Researcher: Which surface of the target, peptidyl-tRNA hydrolase, does this antibody Fv cover?

The target sequence is MALKLYIAVLDEMPDFMVPTLVAHAVLAAHLQFVQDADAESYKNWLEHSFRKVVVKVNQKEFDKIAQLKCYLGHESTVLDAKKSCAVVFPISQDTIPNVLKFAKMWKPMLN

The starting heavy and light variable domains are VH: EVQLVESGGGLVQPGGSLRLSCAASGYTVSGGYLHWVRQAPGKGLEWVGYNFPNLGITNYNEKFKGRFTISSDKSKNTAYLQMNSLRAEDTAVYYCSRERSKNTLLYWGQGTLVTVSS VL: DIQMTQSPSSLSASVGDRVTITCRASQAVSNFLAWYQQKPGKAPKLLIYSASTLQTGVPSRFSGSGSGTDFTLTISSLQPEDFATYYCQEGLWIPNTFGQGTKVEIK

Predicted starting complex, target first:
């Protein structure tokens, strides 16, 4: 099955900051993943799928996602610079962990 | 030829400290994941943690966090496991191992025995 | 933490037998699954990585299969040198977790 790159954003993050947080986190994760011991798997994702999924998660879900192979990012001006974005190393969809499988897609609050 | 040699094991009293060394040859410690794994006498394998020095990545099994510290010295091509506040249940053979990929472990040292006497 | 459960805990078999060892993960581990062989007094030796890929220098009688949560190590024709303890290990989660081991004894 195709590989996907999951980006988990903490639900406490103000909506207007999320696009920049995600852009920064994915770029930084890329610089790390191309040097990783599994860089060949990462390159396979780059060349074949390139699919990305942004999900919105609570703290308990975030802490569990942080136990996966991932890059952890933050926004220095809010949330006291705590880790608030996780970019998960590309993962196969046919055996995806439940914490990612059932995560809700990120959407801004309407108000 | 890749070779890993652990040293620094021995007998220590509960509450004591030890620093284990993992001297590497045939590859550069700072450029990959190096893992620590332990095995209590007659028991199975238990993952302690890993370090990738050039990427600044370190992860621990949470049960050891705060007591054990993984580090390295690039100039000596050597990794270290600092163990503090040792307990009888920390008695084990400690291995260092170089990752192949996906946290799977290809190159292993011979192990060094740590005995924490009660 | 992920629990890795091996079955059986031990077995006895004759030279030439087909031996099957299973490993079940409490949560999905994708193909981040390795098998190791360990003989008394020695460090573990990698047999299989990525669930099914045979490590260089390992005899072809060893094979691995499975994905997600259910994995199998097979020895197609058991040899006297295969007396050892076998471990599975997942590498997707922190902490990485080993199975409890399976001791294979030659009759």
């Amino acid at each position: 099955m195709a590989l996907k790159l999951y980006i988990a954003v903490l639900d406490e993050m103000p909506d207007f900051m999320v696009p920049t947080l995600v852009a920064h986190a994915v770029l930084a994760a890329h610089l790390q993943f191309v040097q990783d011991a599994d860089a060949e798997s990462y390159k396979n994702w780059l060349e074949h799928s390139f699919r990305k999924v942004v999900v919105k998660v609570n703290q308990k879900e975030f802490d569990k996602i942080a136990q996966l192979k991932c890059y952890l990012g933050h926004e220095s001006t809010v949330l006291d610079a705590k880790k608030s974005c996780a970019v998960v190393f590309p993962i196969s969809q046919d055996t995806i962990p439940n914490v990612l499988k059932f995560a809700k897609m990120w959407k801004p609050m309407l108000n | 030829e890749v070779q890993l040699v652990e040293s620094g094991g021995g007998l220590v009293q509960p509450g004591g400290s030890l620093r284990l060394s993992c001297a590497a040859s045939g590859y550069t410690v700072s450029g990959g994941y190096l893992h620590w794994v332990r095995q209590a006498p007659g028991k199975g394998l238990e993952w302690v943690g890993y370090n990738f020095p050039n990427l600044g990545i370190t992860n621990y099994n949470e049960k050891f966090k705060g007591r054990f510290t993984i580090s390295s010295d690039k100039s000596k091509n050597t990794a270290y496991l600092q163990m503090n506040s040792l307990r009888a249940e920390d008695t084990a053979v400690y291995y260092c191992s170089r990752e192949r990929s996906k946290n799977t472990l290809l190159y292993w040292g011979q192990g060094t025995l740590v005995t924490v006497s009660s | 933490d992920i629990q890795m459960t091996q079955s059986p805990s031990s077995l006895s078999a004759s030279v030439g037998d087909r031996v099957t060892i299973t490993c079940r993960a409490s949560q999905a581990v994708s193909n981040f699954l390795a098998w190791y062989q360990q003989k008394p007094g020695k460090a573990p030796k990698l047999l299989i990585y990525s669930a099914s890929t045979l490590q260089t220098g390992v005899p072809s009688r060893f094979s691995g299969s499975g994905s997600g949560t259910d994995f199998t190590l097979t020895i197609s024709s058991l040899q006297p040198e295969d007396f050892a303890t076998y471990y599975c290990q997942e590498g997707l989660w922190i902490p990485n977790t080993f199975g409890q081991g399976t001791k294979v004894e030659i009759k």

Modeller: It covers a patch of helices and loops where polar and charged side chains lie beside hydrophobic ones. The structures and binding effects discussed here are all computed predictions, not measurements. Numbering runs sequentially along each chain, without an antibody scheme.

Researcher: Does the binder attach better after heavy G31S/N54S/L55S?

Modeller: Yes, it is predicted to attach better and becomes the reference, the design that the next mutant builds on. In heavy CDR2, Leu55 gives up its packing against target Gln35, while Ser54 makes a hydrogen bond to that glutamine which Asn54 lacks. Heavy Ser31 grazes it too, unlike the glycine.

The pose also shifts. Heavy Phe52 settles against target Gln35, and heavy Asn103 hydrogen-bonds to target Lys69. Heavy Tyr33 loses its hydrogen bond to target Asp36 and its contact with Ala37, and heavy Glu99 now neighbours target Asp36 instead of Asp38. A small hydroxyl may suit the glutamine's amide, but no single substitution can take the credit.

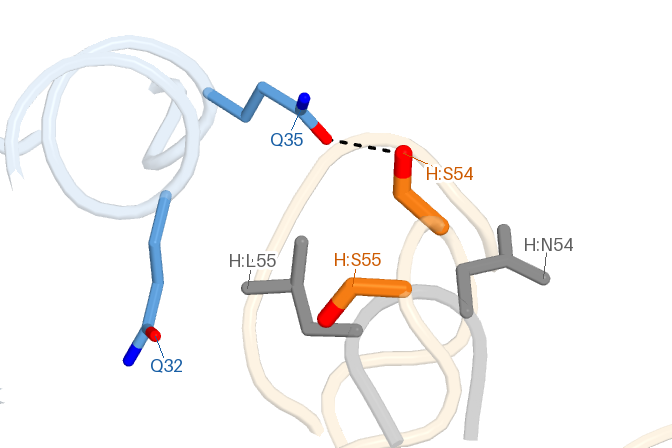
Heavy L55S and N54S near target Gln32 and Gln35, with old side chains gray, new ones orange and target residues blue. Throughout, dashed lines are the polar contacts of just the one model drawn; the text goes by what most predictions agree on, which may be fewer bonds.

Researcher: Is light S30N/F32M a poorer binder than the reference?

Modeller: Yes, it is predicted to be far poorer. In the reference's light CDR1, Ser30 hydrogen-bonds to target Thr95, and Phe32 rests against target Lys69, Phe89 and Ile91. The mutant has no reliable placement. Flexible methionine may replace a flat ring badly, though either substitution could be responsible.

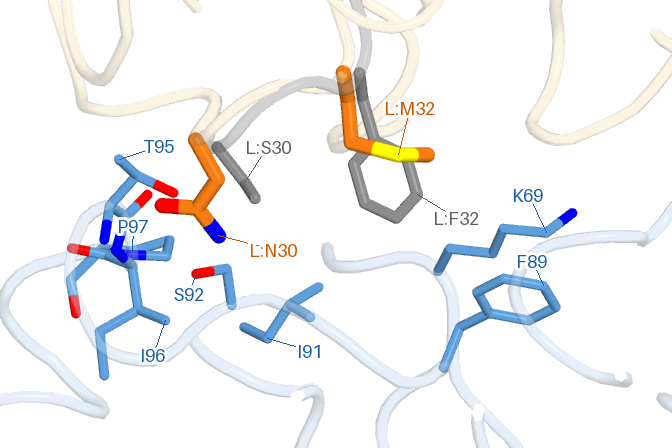
Light S30N/F32M overlaid on the reference pose, near target Lys69, Phe89, Ile91 and Thr95.

Researcher: What's the likely effect of heavy S101R with light F32E?

Modeller: A large predicted loss in binding. Heavy Ser101 only brushes target Asp38, whereas light Phe32 covers a largely hydrophobic patch. The new contacts are uncertain, but burying a carboxylate there could be costly, and the bulky arginine may contribute.

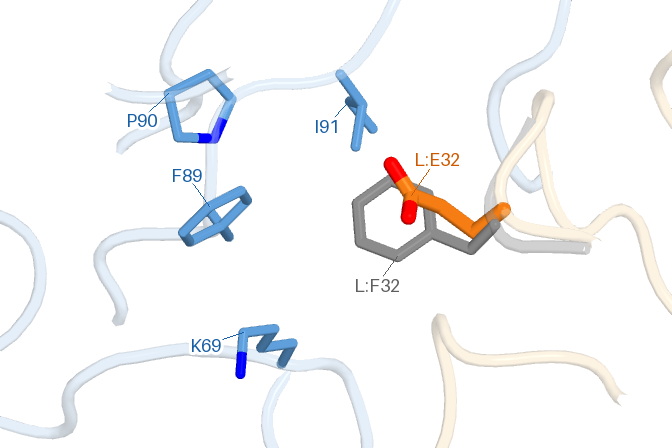
Light F32E overlaid on the reference pose, near target Lys69, Phe89, Pro90 and Ile91.

Researcher: Does heavy S31T/E99D attach better?

Modeller: No, it is expected to attach much less well, with no dependable pose. Heavy Ser31 grazes target Gln35, and heavy Glu99 sits near the similarly charged target Asp36. Aspartate keeps that charge on a shorter side chain, and threonine adds a methyl group. These contacts do not explain so large a loss.

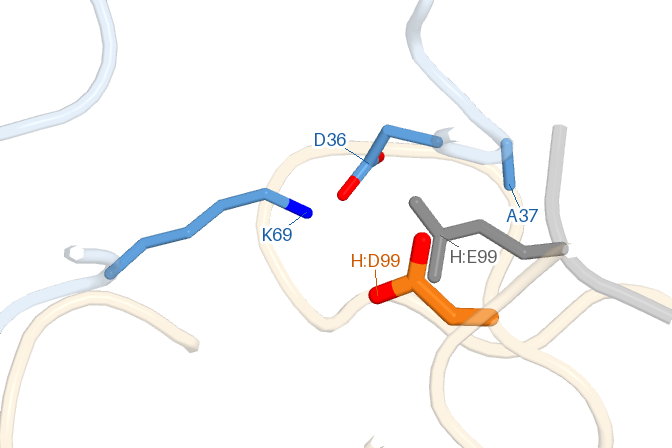
Heavy E99D with target Asp36, Ala37 and Lys69.

Researcher: Is heavy Y33W a poorer binder?

Modeller: Yes, far poorer in the prediction. Tyr33, in heavy CDR1, lies against target Asp36, while the tryptophan mutant cannot be placed reliably. The site may need tyrosine's particular shape or its hydroxyl, since aromatic character alone seems insufficient.

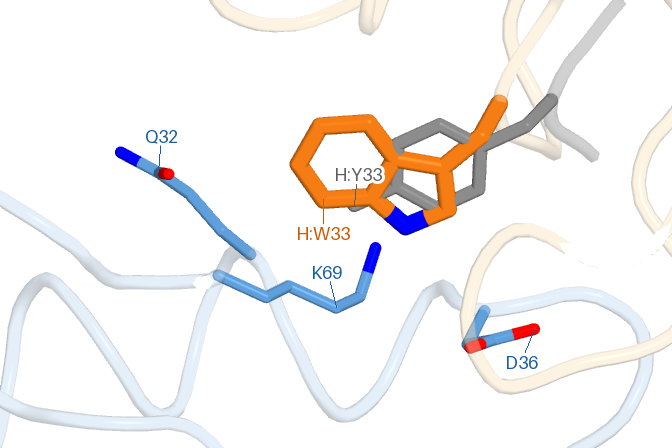
Heavy Y33W with target Gln32, Asp36 and Lys69.

Researcher: What is heavy R98T likely to do?

Modeller: It sharply weakens predicted binding. Arg98, at the base of heavy CDR3, only skims target Ala37, too little to explain why the mutant lacks a settled pose. A long, positive side chain may support the loop or complement the acidic surface nearby.

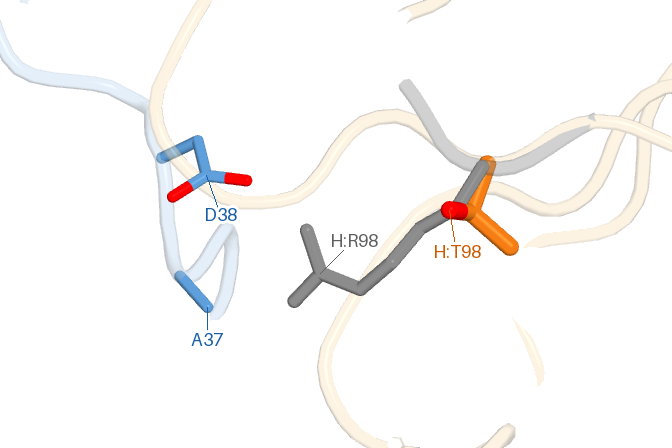
Heavy R98T overlaid on the reference pose, near target Ala37 and Asp38.

Researcher: Does light S30A/F32Y improve attachment?

Modeller: No, modelled attachment is far worse, and the pose is uncertain. Alanine lacks the hydroxyl that light Ser30 offers target Thr95, while tyrosine adds one to the ring facing target Phe89 and Ile91. Either could hurt, and their effects cannot be separated.

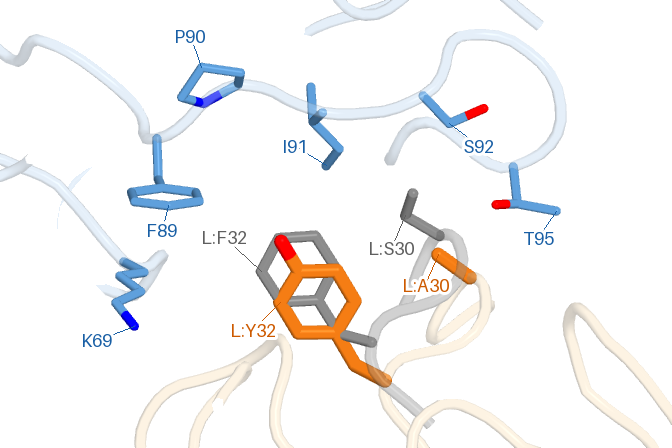
Light S30A/F32Y with target Lys69, Phe89, Ile91 and Thr95.

Researcher: Is the mutant with heavy L106G and light N31D a poorer binder?

Modeller: No, it is a better binder by prediction and becomes the reference. Neither leucine nor glycine at heavy 106, in CDR3, contacts the target steadily, and light Asp31 loses the faint contact that Asn31 has with target Thr95. The contacts leave the gain unexplained, though a change in loop conformation is possible.

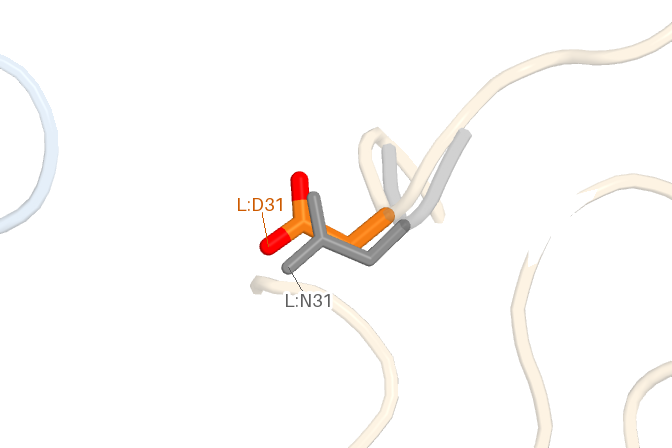
Light N31D, with no target residue close enough to be drawn.

Researcher: What's the likely effect of light L92W?

Modeller: A large loss in computed binding. Leu92, in light CDR3, nestles against target Leu68 and Pro97, and its backbone hydrogen-bonds to that of target Lys69. With tryptophan no convincing pose emerges, perhaps because the rigid double ring cannot fit where leucine does.

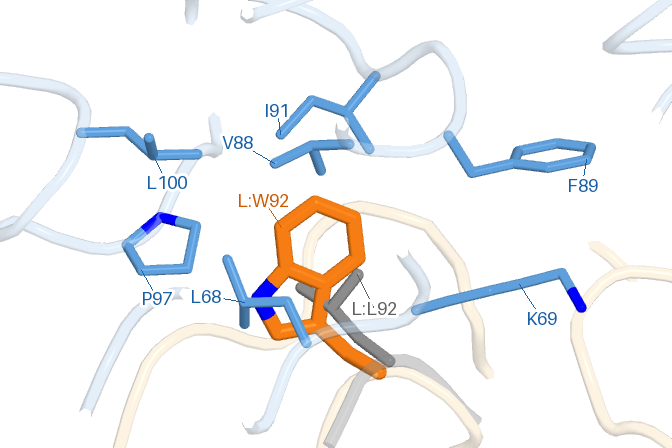
Light L92W overlaid on the reference pose, near target Leu68, Lys69, Ile91 and Pro97.

Researcher: Does the binder attach better with light S30T/W93E?

Modeller: No, it is predicted to attach far less well. In this reference, light Ser30 touches target Ile91 and holds Thr95 through side-chain and backbone hydrogen bonds. Light Trp93 spreads across target Lys64, Gln67, Leu68 and Pro97. The mutant's contacts are unresolved. Glutamate probably cannot replace that broad surface, although threonine's extra methyl could also interfere.

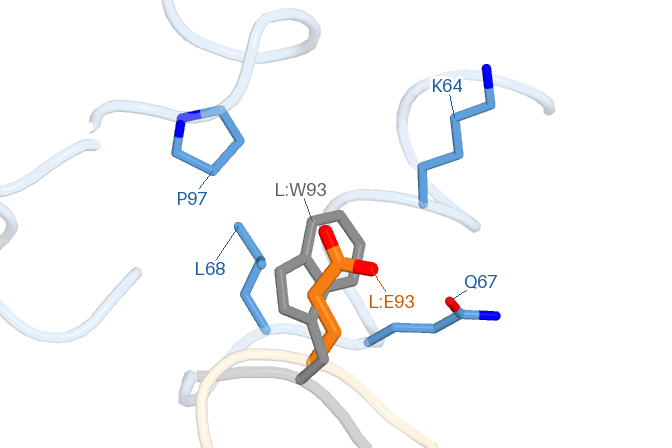
Light W93E with target Lys64, Gln67, Leu68 and Pro97.

Researcher: Is heavy T104A poorer than the reference?

Modeller: No, its predicted binding is about equivalent, so the reference keeps threonine. Neither side chain at this heavy CDR3 position has a lasting contact with the target, which may be why the substitution is tolerated.

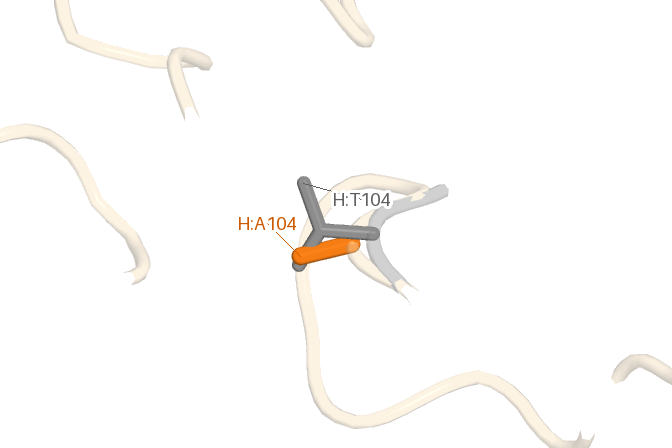
Heavy T104A, with no target residue near enough to show.

Researcher: What should we expect from heavy K102V?

Modeller: A steep fall in predicted binding. Lys102, in heavy CDR3, leans on target Phe89, and the valine mutant has no trustworthy pose. Lysine's long hydrocarbon stretch can lie along an aromatic ring, so short, branched valine may lack the reach. The lost charge may matter too.

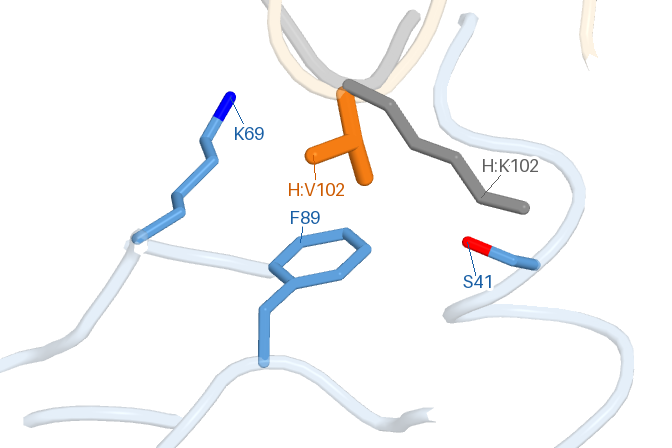
Heavy K102V with target Ser41, Lys69 and Phe89.

Researcher: Does heavy S101N with light L92Q attach better?

Modeller: No, computed attachment is much weaker, with no clear placement. Heavy Ser101 sits against target Ala39 in this reference, and light Leu92 against target Leu68 and Pro97. A polar amide may suit that hydrophobic pair poorly, but the asparagine could share the blame.

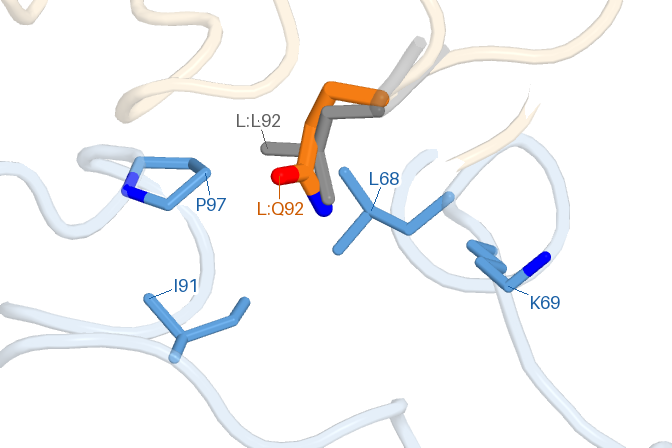
Light L92Q with target Leu68, Lys69, Ile91 and Pro97.

Researcher: Is light I94P a poorer binder?

Modeller: Yes, it is modelled as far poorer. Ile94, in light CDR3, rests on target Gln67, and their backbones share a hydrogen bond. The mutant's pose is uncertain. Proline has no backbone NH and restricts the chain's geometry, so it may disrupt that pairing.

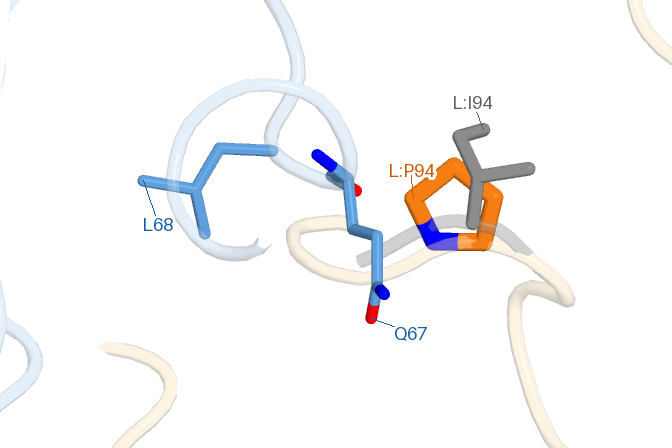
Light I94P overlaid on the reference pose, near target Gln67 and Leu68.

Researcher: What's the likely effect of heavy V29F?

Modeller: A predicted gain in binding, making this the reference. Neither valine nor phenylalanine at this heavy CDR1 position steadily touches the target, but heavy Ser55 gains a hydrogen bond to target Gln32. The larger side chain may adjust the neighbouring loops by packing within the antibody.

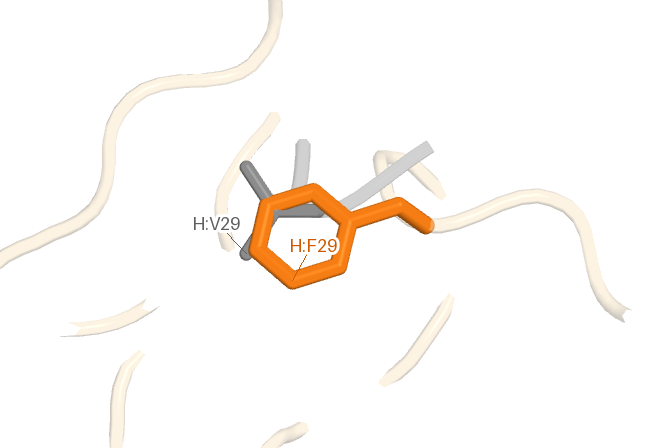
Heavy V29F, with no target residue close enough to appear.

Researcher: Does the binder attach better after heavy R98K?

Modeller: Yes, it is predicted to attach better, and it becomes the reference. By this stage heavy Arg98 forms a salt bridge with target Asp38, and lysine preserves it. Together with the threonine result, that suggests positive charge and reach matter here. The contacts do not show why lysine outdoes arginine.

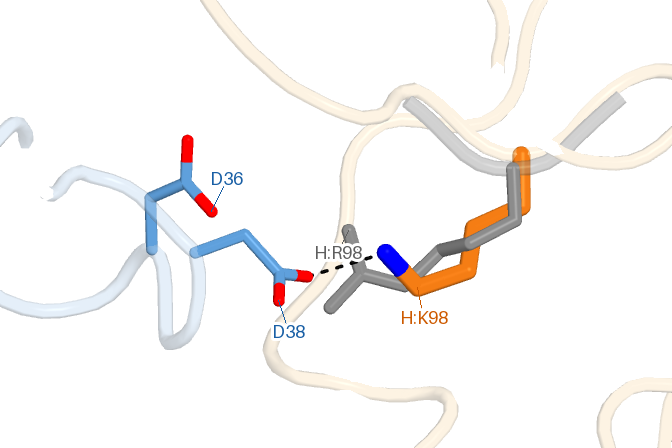
Heavy R98K with target Asp36 and Asp38.

Researcher: Is light S30K poorer than the reference?

Modeller: Yes, its expected binding is far poorer. Light Ser30 fits against target Thr95, hydrogen-bonding through both backbone and side chain, whereas lysine yields no reliable pose. This lone substitution implicates the position itself. A small hydroxyl side chain may be needed, which also fits the paired mutants carrying asparagine, alanine or the bulkier threonine.

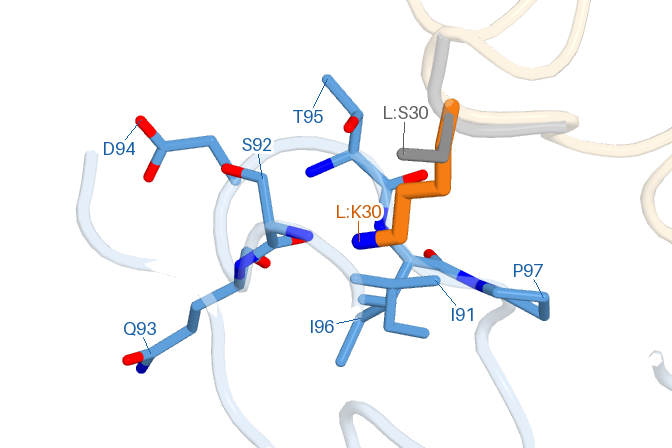
Light S30K overlaid on the reference pose, near target Ile91, Asp94, Thr95 and Pro97.

Researcher: What is heavy Y33R with light S30A/F32L likely to do?

Modeller: It greatly weakens predicted binding and leaves the pose unresolved. Heavy Tyr33 now hydrogen-bonds to target Gln32 while lying against Asp36. The mutant removes that ring, the light Ser30 hydroxyl at target Thr95, and the light Phe32 ring on target Lys69, Phe89 and Ile91. Any of these losses could contribute.

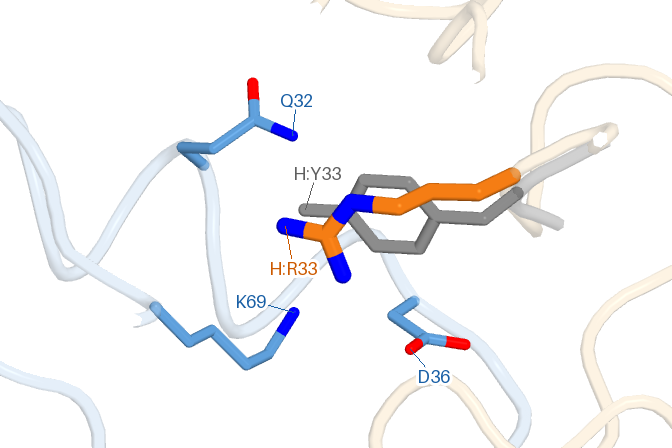
Heavy Y33R overlaid on the reference pose, near target Gln32, Asp36 and Lys69.

Researcher: Which design comes out best overall?

Modeller: The one carrying heavy V29F/G31S/N54S/L55S/R98K/L106G and light N31D. It is predicted to bind far better than the start, with a confidently modelled interface.

Its sequence is VH: EVQLVESGGGLVQPGGSLRLSCAASGYTFSSGYLHWVRQAPGKGLEWVGYNFPSSGITNYNEKFKGRFTISSDKSKNTAYLQMNSLRAEDTAVYYCSKERSKNTLGYWGQGTLVTVSS VL: DIQMTQSPSSLSASVGDRVTITCRASQAVSDFLAWYQQKPGKAPKLLIYSASTLQTGVPSRFSGSGSGTDFTLTISSLQPEDFATYYCQEGLWIPNTFGQGTKVEIK

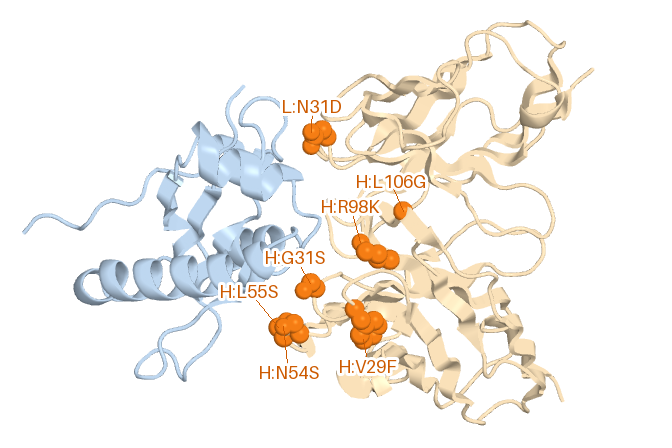
The whole final complex, with the target pale blue, the binder pale orange and side chains that differ from the start as orange spheres.

Researcher: What does this target want from a binder?

Modeller: On the light chain, the predictions favor closely fitting hydrophobic side chains: Phe32 against target Phe89 and Ile91, and Leu92 and Trp93 against target Leu68 and Pro97. The case for light Phe32 and Trp93 is less direct, because neither is changed alone. Hydrogen bonds complete this side, from a small light Ser30 to target Thr95, and from the backbones of light Leu92 and Ile94 to target Lys69 and Gln67.

On the heavy chain, they favor hydroxyl groups from Tyr33, Ser54 and Ser55 facing target Gln32 and Gln35, with heavy Phe52 and Ile57 packing alongside. They also favor long, positive side chains in heavy CDR3: Lys98 for target Asp38 and Lys102 along target Phe89. Heavy Arg100 pairs with target Glu40, though it is never varied. Heavy Phe29 appears to help indirectly.

The predictions argue against tryptophan at heavy 33 or light 92, short neutral side chains at heavy 98 or 102, lysine at light 30 and proline at light 94. Less certainly, they discourage putting polar or charged groups in place of the light chain's hydrophobic contacts.